Editing a minibinder against a Lokiarchaeota GTP-binding protein

The target is a GTP-binding protein from Candidatus Lokiarchaeota.

Target sequence: MVYRIKVIIIGEAGVGKTSLVKKFVSGHFTKDYRASIGTNMFIKKLDLNSDKKVSIQIWDIAGQEKWIKMRHLYYRGTHGALIVGDLARKNTFEQIVQFWSPDMKKYCAEVPIILLANKSDLNSDISENDVEIVGKRINAKLIFHTSAKNGENVEKSFEMIAKYALKII

Starting binder: MTPEEQARVVYRQLLEIARHSSRPSEEMRRVLAGVPQDVKEALLELLVSKARAADNQDIARALNVTANEVAAGQ

Co-folded model of the target and the binder:
């Protein structure tokens, strides 16, 4: 049995959402999504614990202004969310609290959230304590420091959101 | 025809392009350039529904191209 789940990835422009998705899905089976035509939806198959085969649809939502009227289509039916901030730019975490989390919650039922503190390969503009405060404010299940450049916690982040979305943890 | 009926016609065109074209994204954009905005929005809703129902790379490509064209028309 293959389970199908939908995960959205959201956050300010330039935080590395698309880079994280491409790092996770890089390989032989999802090559057709990377063109200049946009990167709104990716598919990857995972093997989770004990014979659970999962097809994860990753919906990479473009910038807020471009999608204001259409966001409901992308949020609808979501099983879990990755919300991304850029460790090198503190304001991107402020925007998670002020806009991205409440915006998603306006259109989605209660879904698991994982906070991704991205660009861990760069000097941080935000303290660890402040990242944890943001995670608490948005009711995140977990916080990962990630880097698309070196792959830190990329696979783990997607595996964990899939597990939460399937309610097996 | 309603926008939803027109969207179904365009949907089939895009899937044929995905199956047969050597340049599917470019050809899809050309087809969509002549499609009214309300039909493109109905088409996007249809593609989202189809993508949720099954894992299909041709549907995913059509969705991504259509989403960009809908956004460009706003």
């Amino acid at each position: 049995m293959v389970y199908r789940i939908k995960v959205i990835i959201i956050g300010e422009a330039g935080v590395g959402k698309t880079s994280l998705v491409k790092k996770f899905v890089s390989g032989h089976f999802t090559k057709d999504y990377r063109a200049s035509i946009g990167t709104n939806m990716f598919i990857k198959k995972l093997d989770l614990n004990s014979d659970k085969k999962v097809s994860i649809q990753i919906w990479d939502i473009a910038g807020q202004e471009k999608w204001i009227k259409m966001r409901h289509l992308y949020y609808r039916g979501t099983h879990g969310a990755l919300i991304v901030g850029d460790l090198a730019r503190k304001n991107t975490f402020e925007q998670i609290v002020q806009f991205w989390s409440p915006d998603m919650k306006k259109y989605c039922a209660e879904v698991p959230i994982i906070l991704l503190a991205n660009k861990s390969d760069l000097n941080s503009d935000i303290s660890e304590n402040d990242v944890e405060i943001v995670g608490k404010r948005i009711n995140a299940k977990l916080i990962f420091h990630t880097s698309a450049k070196n792959g830190e916690n990329v696979e783990k982040s997607f595996e964990m959101i899939a597990k939460y979305a399937l309610k097996i943890i | 025809m309603t926008p939803e009926e027109q969207a179904r016609v365009v949907y089939r065109q895009l899937l044929e392009i995905a199956r047969h074209s050597s340049r599917p994204s470019e050809e899809m954009r050309r087809v969509l350039a002549g499609v009214p905005q309300d039909v493109k929005e109905a088409l996007l809703e249809l593609l989202v529904s189809k993508a949720r129902a099954a894992d299909n790379q041709d549907i995913a490509r059509a969705l991504n191209v259509t989403a960009n064209e809908v956004a460009a028309g706003q």

Every structure here is modeled, and every effect on binding is a prediction drawn from those models rather than a measurement.

The first mutant puts tryptophan in place of Asn68, in the binder's fourth helix, and is about level with the starting design by the score. The asparagine hydrogen-bonds to the backbone of target Ile37, while the tryptophan rests against that same loop residue. A polar contact seems to be traded for a hydrophobic one of similar worth. The starting design remains the current lead.

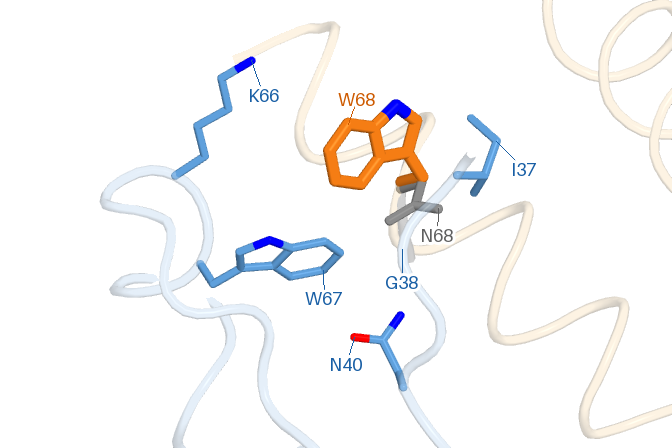
Tryptophan in place of Asn68 near target Ile37, Gly38 and Trp67, with the old side chain gray, the new one orange and target residues blue. Each close-up shows one of several predicted models, with close polar atoms joined by dashes; a bond that most other predictions lack is treated as absent in the text.

Leucine in place of Val65, in the same helix, is inferior by the score and is dropped. The valine has no stable contact with the target, yet the mutant cannot be placed with confidence. No lost contact accounts for this.

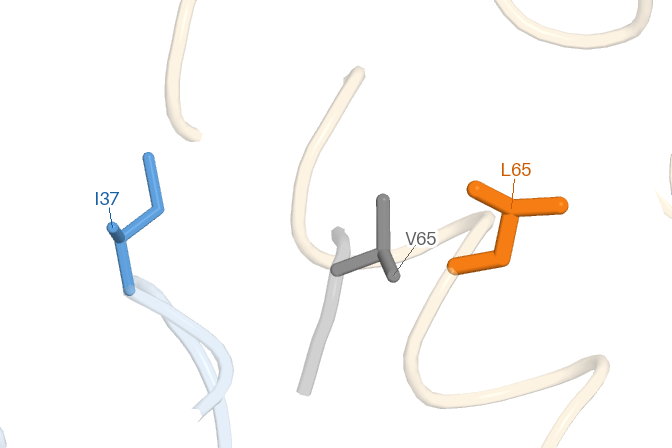
Leucine in place of Val65, shown with target Ile37.

With lysine in place of Arg29, in the binder's second helix, the score is essentially unchanged. Neither side chain keeps up a contact with the target, and both are long and positively charged, so the interface has little to notice. The edit is not kept.

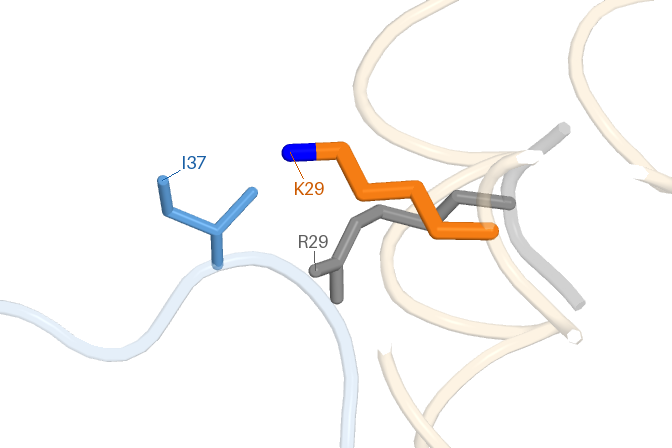
Lysine in place of Arg29, shown with target Ile37.

Phenylalanine in place of Leu44, in the third helix, ties with the current lead. The leucine lies against target Met70 and Leu73, and the larger ring keeps both while also reaching Tyr74. This hydrophobic patch appears to accept either side chain without rewarding the extra reach. Leucine stays.

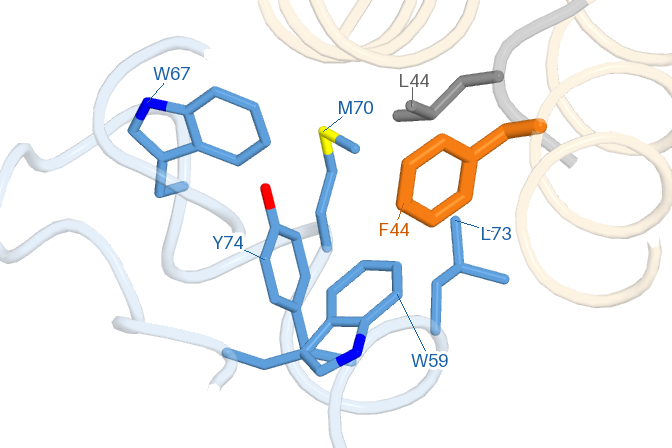
Phenylalanine in place of Leu44, among target Trp59, Met70, Leu73 and Tyr74.

Next comes glycine in place of Ala51, also in the third helix, which is inferior by the score. The alanine sits against target Trp59 and makes a backbone hydrogen bond to target Gln57, whereas the mutant has no reliable pose. Glycine removes the methyl group facing the tryptophan and tends to loosen helices, and either effect could contribute. It is discarded.

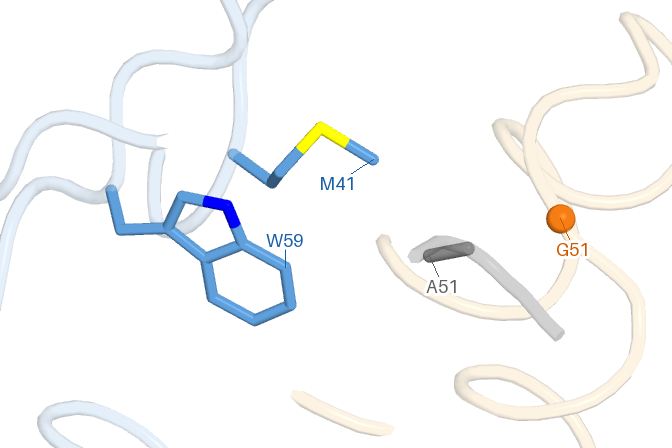
Glycine in place of Ala51, laid onto the earlier pose beside target Met41 and Trp59.

A double mutant, with proline in place of Ala54 and phenylalanine in place of Asn64, scores about the same as the current lead. It docks differently, however. Binder Asn64, in the fourth helix, lies against target Asn40 and hydrogen-bonds to the backbone of Met41; the phenylalanine instead meets target Thr39, Trp59, Met70, Leu73 and Tyr74. Loop position 54 goes from grazing target Arg4 and Gln57 to grazing Ile37, Lys66 and Trp67. The ring may be drawn to the hydrophobic patch, but the new arrangement brings no advantage and is set aside.

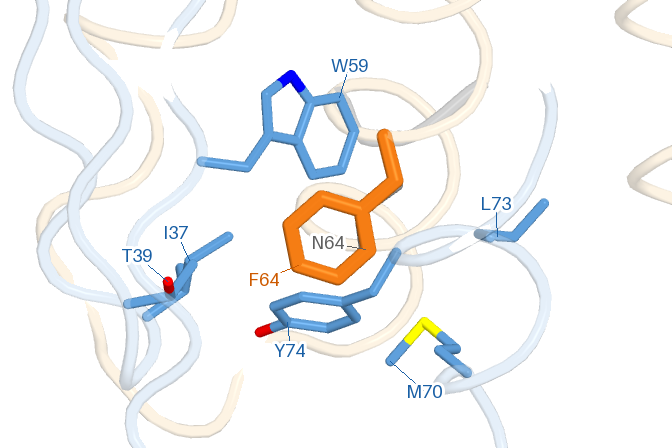
Phenylalanine in place of Asn64 near target Trp59, Met70, Leu73 and Tyr74, with the old binder laid onto the new pose.

Aspartate in place of Ala53, together with methionine in place of Ala54, makes no real difference to the score. Position 53, at the end of the third helix, keeps its hydrogen bond to target Arg4, which uses the binder's backbone and so needs no particular side chain. Methionine only skims target Arg4 and Gln57, as alanine does. Neither edit is retained.

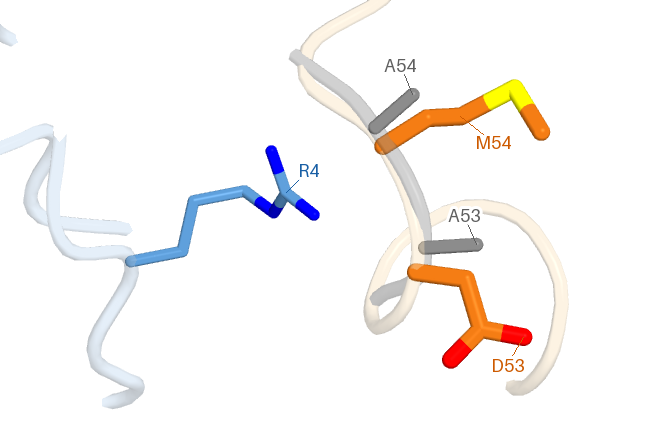
Aspartate in place of Ala53 and methionine in place of Ala54, beside target Arg4.

Pairing glutamate in place of Ala54 with leucine in place of the binder's Gln57 also gives a tie. The glutamate stays at the fringe of target Arg4 and Gln57. Position 57, in the fourth helix, goes from brushing target Tyr33 and Ile43 to brushing Ala35 and Ile43, and binder Ala51 picks up target Met41. Neither edited position seems to carry much in this pose, and the current lead stands.

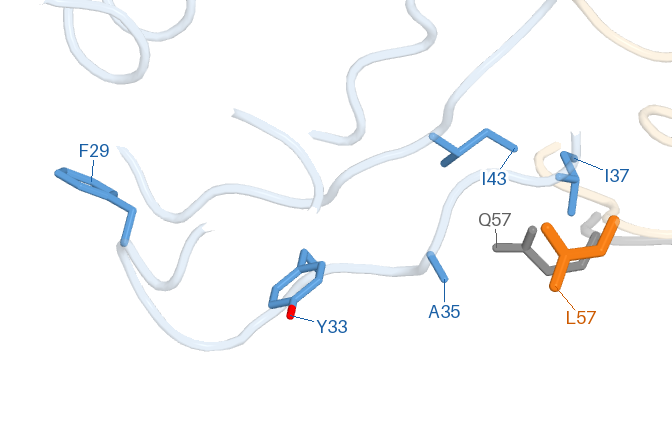
Leucine in place of binder Gln57, near target Tyr33, Ala35 and Ile43.

Proline in place of Asn64 is roughly even by the score, though its pose is uncertain. Proline cannot supply the asparagine's hydrogen bond to the backbone of target Met41, and it usually strains a helix. The contacts do not explain why this costs so little, and the edit is left behind.

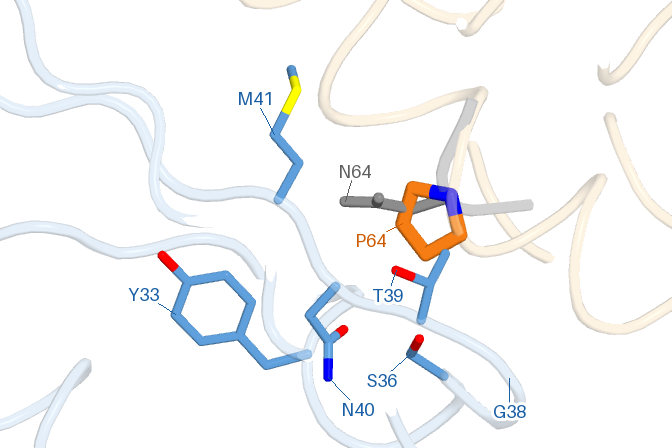
Proline in place of Asn64, beside target Thr39, Asn40 and Met41.

Leucine in place of Ala51 is far superior by the score. It keeps the alanine's contact with target Trp59 and backbone hydrogen bond to target Gln57, and extends to target Met41. The binder shifts as well: its Arg52 now lies against Trp59, and its Arg52 and Ala54 both make backbone hydrogen bonds to target Gln57. In exchange, binder Asp55 lets go of target Ile43 and Ser55, and binder Leu63 leaves Trp59. The progression from glycine through alanine to leucine suggests a hydrophobic space between Met41 and Trp59 that rewards filling. This mutant becomes the current lead.

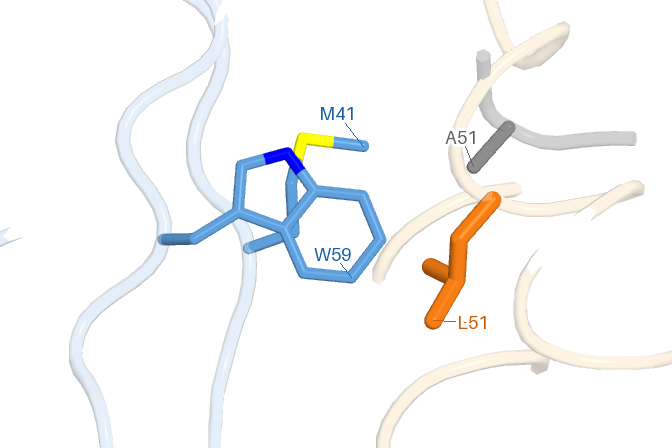
Leucine in place of Ala51, with target Met41 and Trp59.

On that background, leucine in place of the binder's Gln57 plus valine in place of Ala60 is far inferior by the score. In the current lead, the glutamine hydrogen-bonds to the backbone of target Met41 and Ile43, which leucine cannot do; it only brushes Ile43. Valine presses on both residues, where alanine hardly reaches them. The pose moves, restoring old contacts of binder Asp55, but binder Val48 loses target Leu73 and Tyr74, and binder Arg52 loses its bond to target Gln57. Leucine at 57 was probably tolerated earlier because the glutamine had no such bonds to lose, although the valine may share the blame. Both edits are rejected.

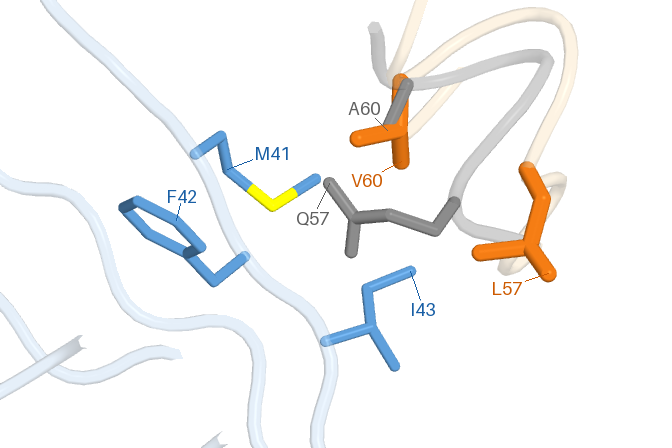
Leucine in place of binder Gln57 and valine in place of Ala60, along target Met41, Phe42 and Ile43.

Threonine in place of Ala60 and aspartate in place of Asn68, both in the fourth helix, give a much inferior score. In the current lead, binder Asn68 rests on target Gly38 and hydrogen-bonds to the backbone of Thr39. The mutant finds no dependable pose. Aspartate lacks the amide's hydrogen-bond donor, and branched threonine may crowd target Met41 and Ile43, but the two effects cannot be separated. Neither goes forward.

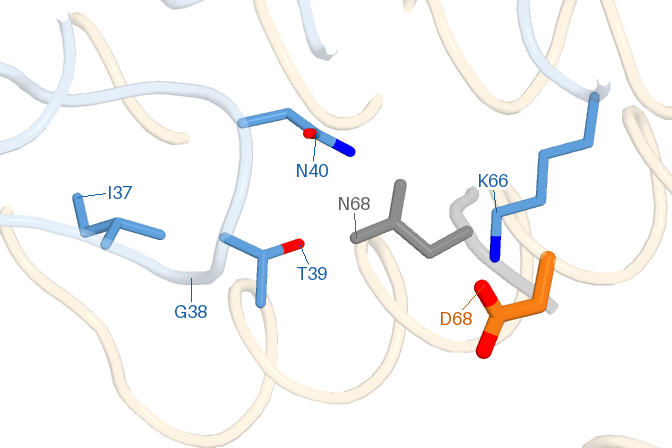
Aspartate in place of Asn68, near target Gly38, Thr39 and Asn40.

The mutant with glutamate in place of Asn56 and proline in place of Ala60 is far inferior by the score and is dropped. The original residues make only glancing contact, loop residue Asn56 with target Ile43 and Ala60 with target Met41 and Ile43, and the mutant's placement is uncertain. Proline could distort the helix that presents the binder's Gln57, though the added charge may also matter.

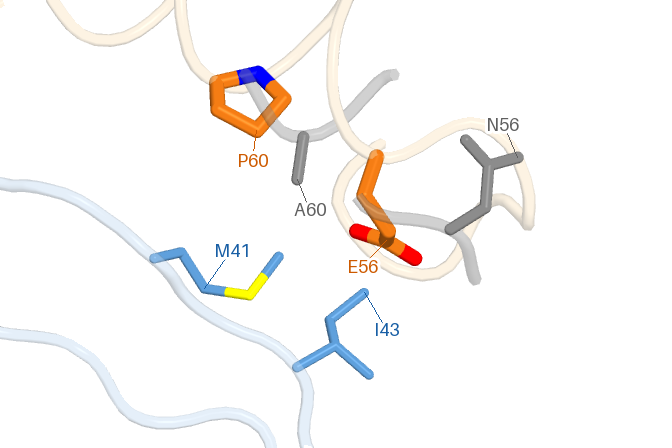
Glutamate in place of Asn56 and proline in place of Ala60, laid onto the earlier pose near target Met41 and Ile43.

Aspartate in place of Glu16, in the first helix, proves inferior by the score. Neither residue has a lasting contact with the target, so the interface offers no explanation. Aspartate is less suited to helices, which may affect the binder's own fold. Glutamate stays.

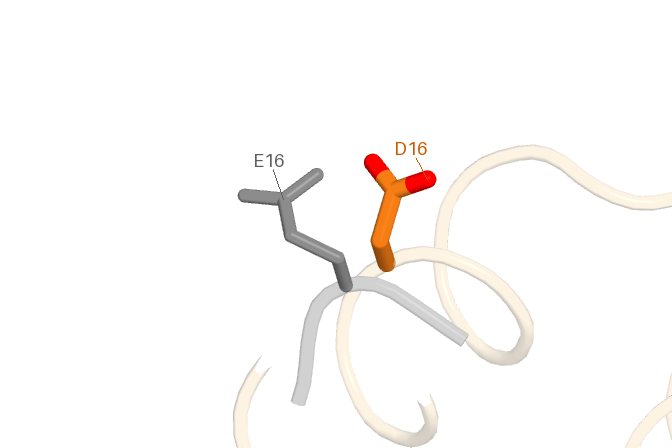
Aspartate in place of Glu16, with no target residue close enough to draw.

Combining aspartate in place of Asn64 with histidine in place of Asn68 yields a far inferior score. The two asparagines hydrogen-bond to the backbone of target Met41 and Thr39 respectively, and without them the model settles on no trustworthy pose. Single edits at each position were tolerated in the starting design, so the cost may reflect the shifted pose, the new side chains or losing both amides at once. The current lead is unchanged.

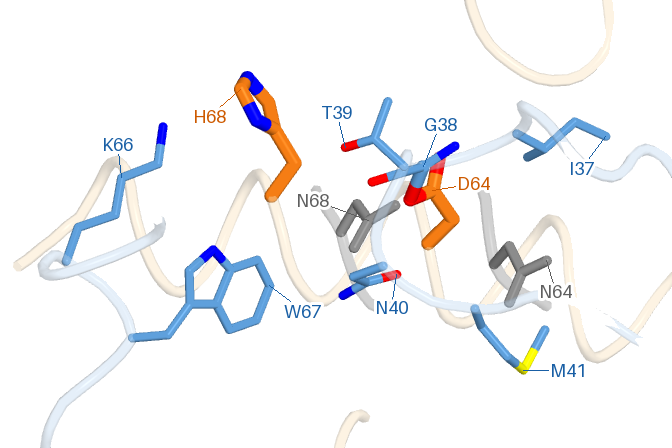
Aspartate in place of Asn64 and histidine in place of Asn68, along target Gly38, Thr39, Asn40 and Met41.

Valine in place of Leu47, with leucine in place of Gln74, is far superior by the score. Position 47, in the third helix, has no consistent target contact before or after, and the binder's terminal residue 74 actually eases away from target Met70. The gains appear elsewhere: binder Glu41 settles against Met70, while binder Arg52 lies along target Arg76 and hydrogen-bonds to the backbone of Leu73. The edits may let the third helix seat better, but neither can be credited alone. Both join Leu51 in the current lead.

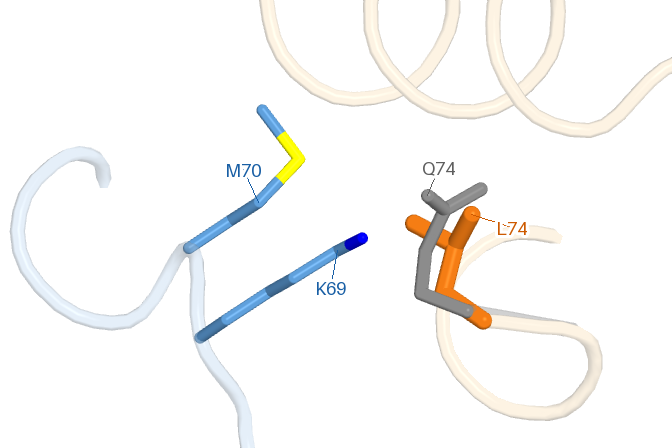
Leucine in place of Gln74, near target Lys69 and Met70.

With methionine in place of Arg52 and tyrosine in place of Asp55, the design is far inferior by the score. Binder Arg52 sits near the like charges of target Lys6 and Arg76, but it also packs against Trp59 and Arg76 and hydrogen-bonds to target Gln57 and Leu73. Loop residue Asp55 only skims target Arg4 and Ile43. The mutant has no convincing pose. Methionine removes the repulsion but cannot make the side-chain bond to Leu73's backbone, which may matter more; the bulky tyrosine could also interfere. The pair is discarded.

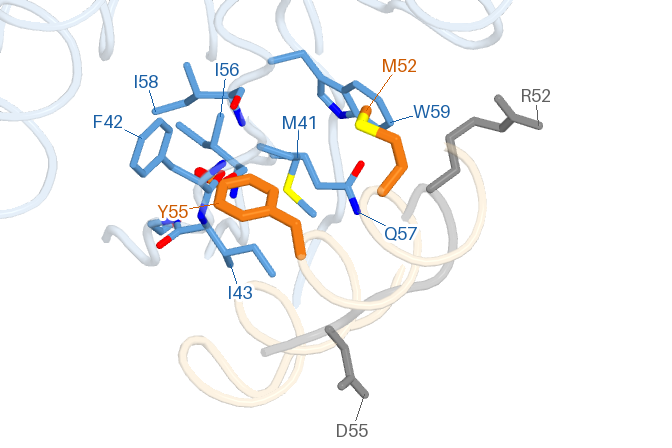
Methionine in place of Arg52 and tyrosine in place of Asp55, laid onto the earlier pose near target Ile43, Gln57 and Trp59.

Phenylalanine in place of the binder's Gln57 is much inferior by the score and is not kept. The ring gives up the hydrogen bonds to the backbone of target Met41 and Ile43, and lies against target Tyr33, Ala35, Ser36 and Ile37. Binder Leu44 and Val48 gain target Trp67, and binder Asp55 gains Arg4, but binder Glu41, Val48 and Asn64 lose Met70, Tyr74 and Asn40 respectively. This lone edit suggests that, in this pose, hydrophobic contact cannot replace an amide paired with the target's backbone.

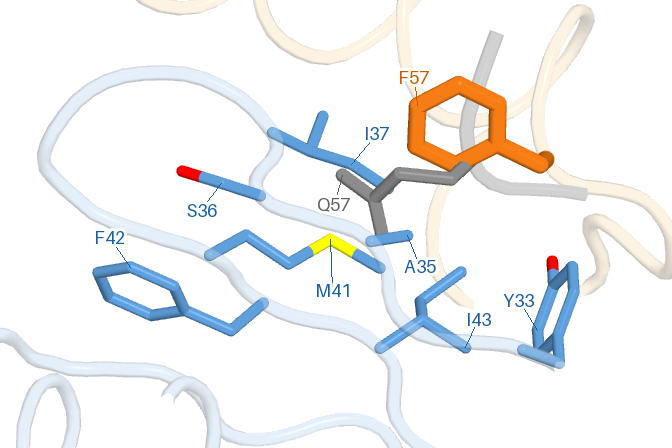
Phenylalanine in place of binder Gln57, among target Tyr33, Ala35, Ile37, Met41 and Ile43.

The best design overall carries valine in place of Leu47, leucine in place of Ala51 and leucine in place of Gln74. It is far superior to the start by the score, and its interface is predicted with confidence.

Final binder: MTPEEQARVVYRQLLEIARHSSRPSEEMRRVLAGVPQDVKEALLELVVSKLRAADNQDIARALNVTANEVAAGL

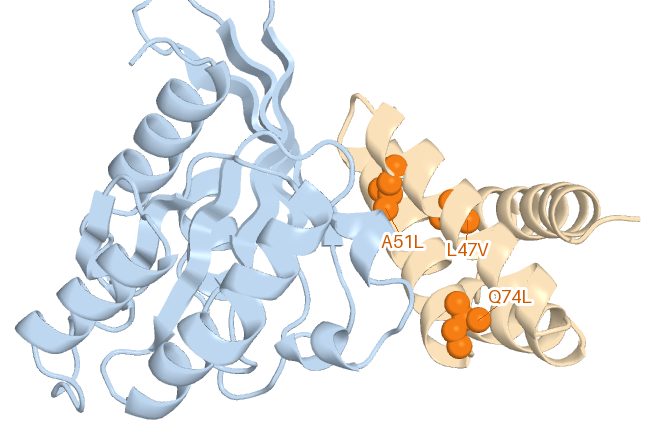
The final complex, with the target pale blue, the binder pale orange and the side chains that differ from the start as orange spheres.

The predictions favor a binder whose third helix covers the target's hydrophobic surface. The clearest preference is for leucine at binder position 51, against target Met41 and Trp59. Binder Leu44 and Val48 cover target Met70, Leu73, Tyr74 and Trp59 between them. At the rim, binder Glu41 and Glu45 form modeled salt bridges with target Lys69 and Arg76, and binder Arg52 looks worth keeping despite its positive neighbors. Val47 and Leu74 are favored as a pair, apparently indirectly.

Along the target's stretch from Thr39 to Ile43, the models favor amide side chains that hydrogen-bond to backbone: the binder's Gln57 most clearly, with Asn64 and Asn68 supported less directly. The binder's own backbone at 51, 52 and 54 holds target Gln57. The predictions argue against glycine at 51 and against hydrophobic replacements for the binder's Gln57 once its bonds have formed. Alanine is the safer choice at 60, though its replacements all came with a second edit. Even conservative edits at positions without stable target contacts, such as 16 and 65, can carry a predicted cost.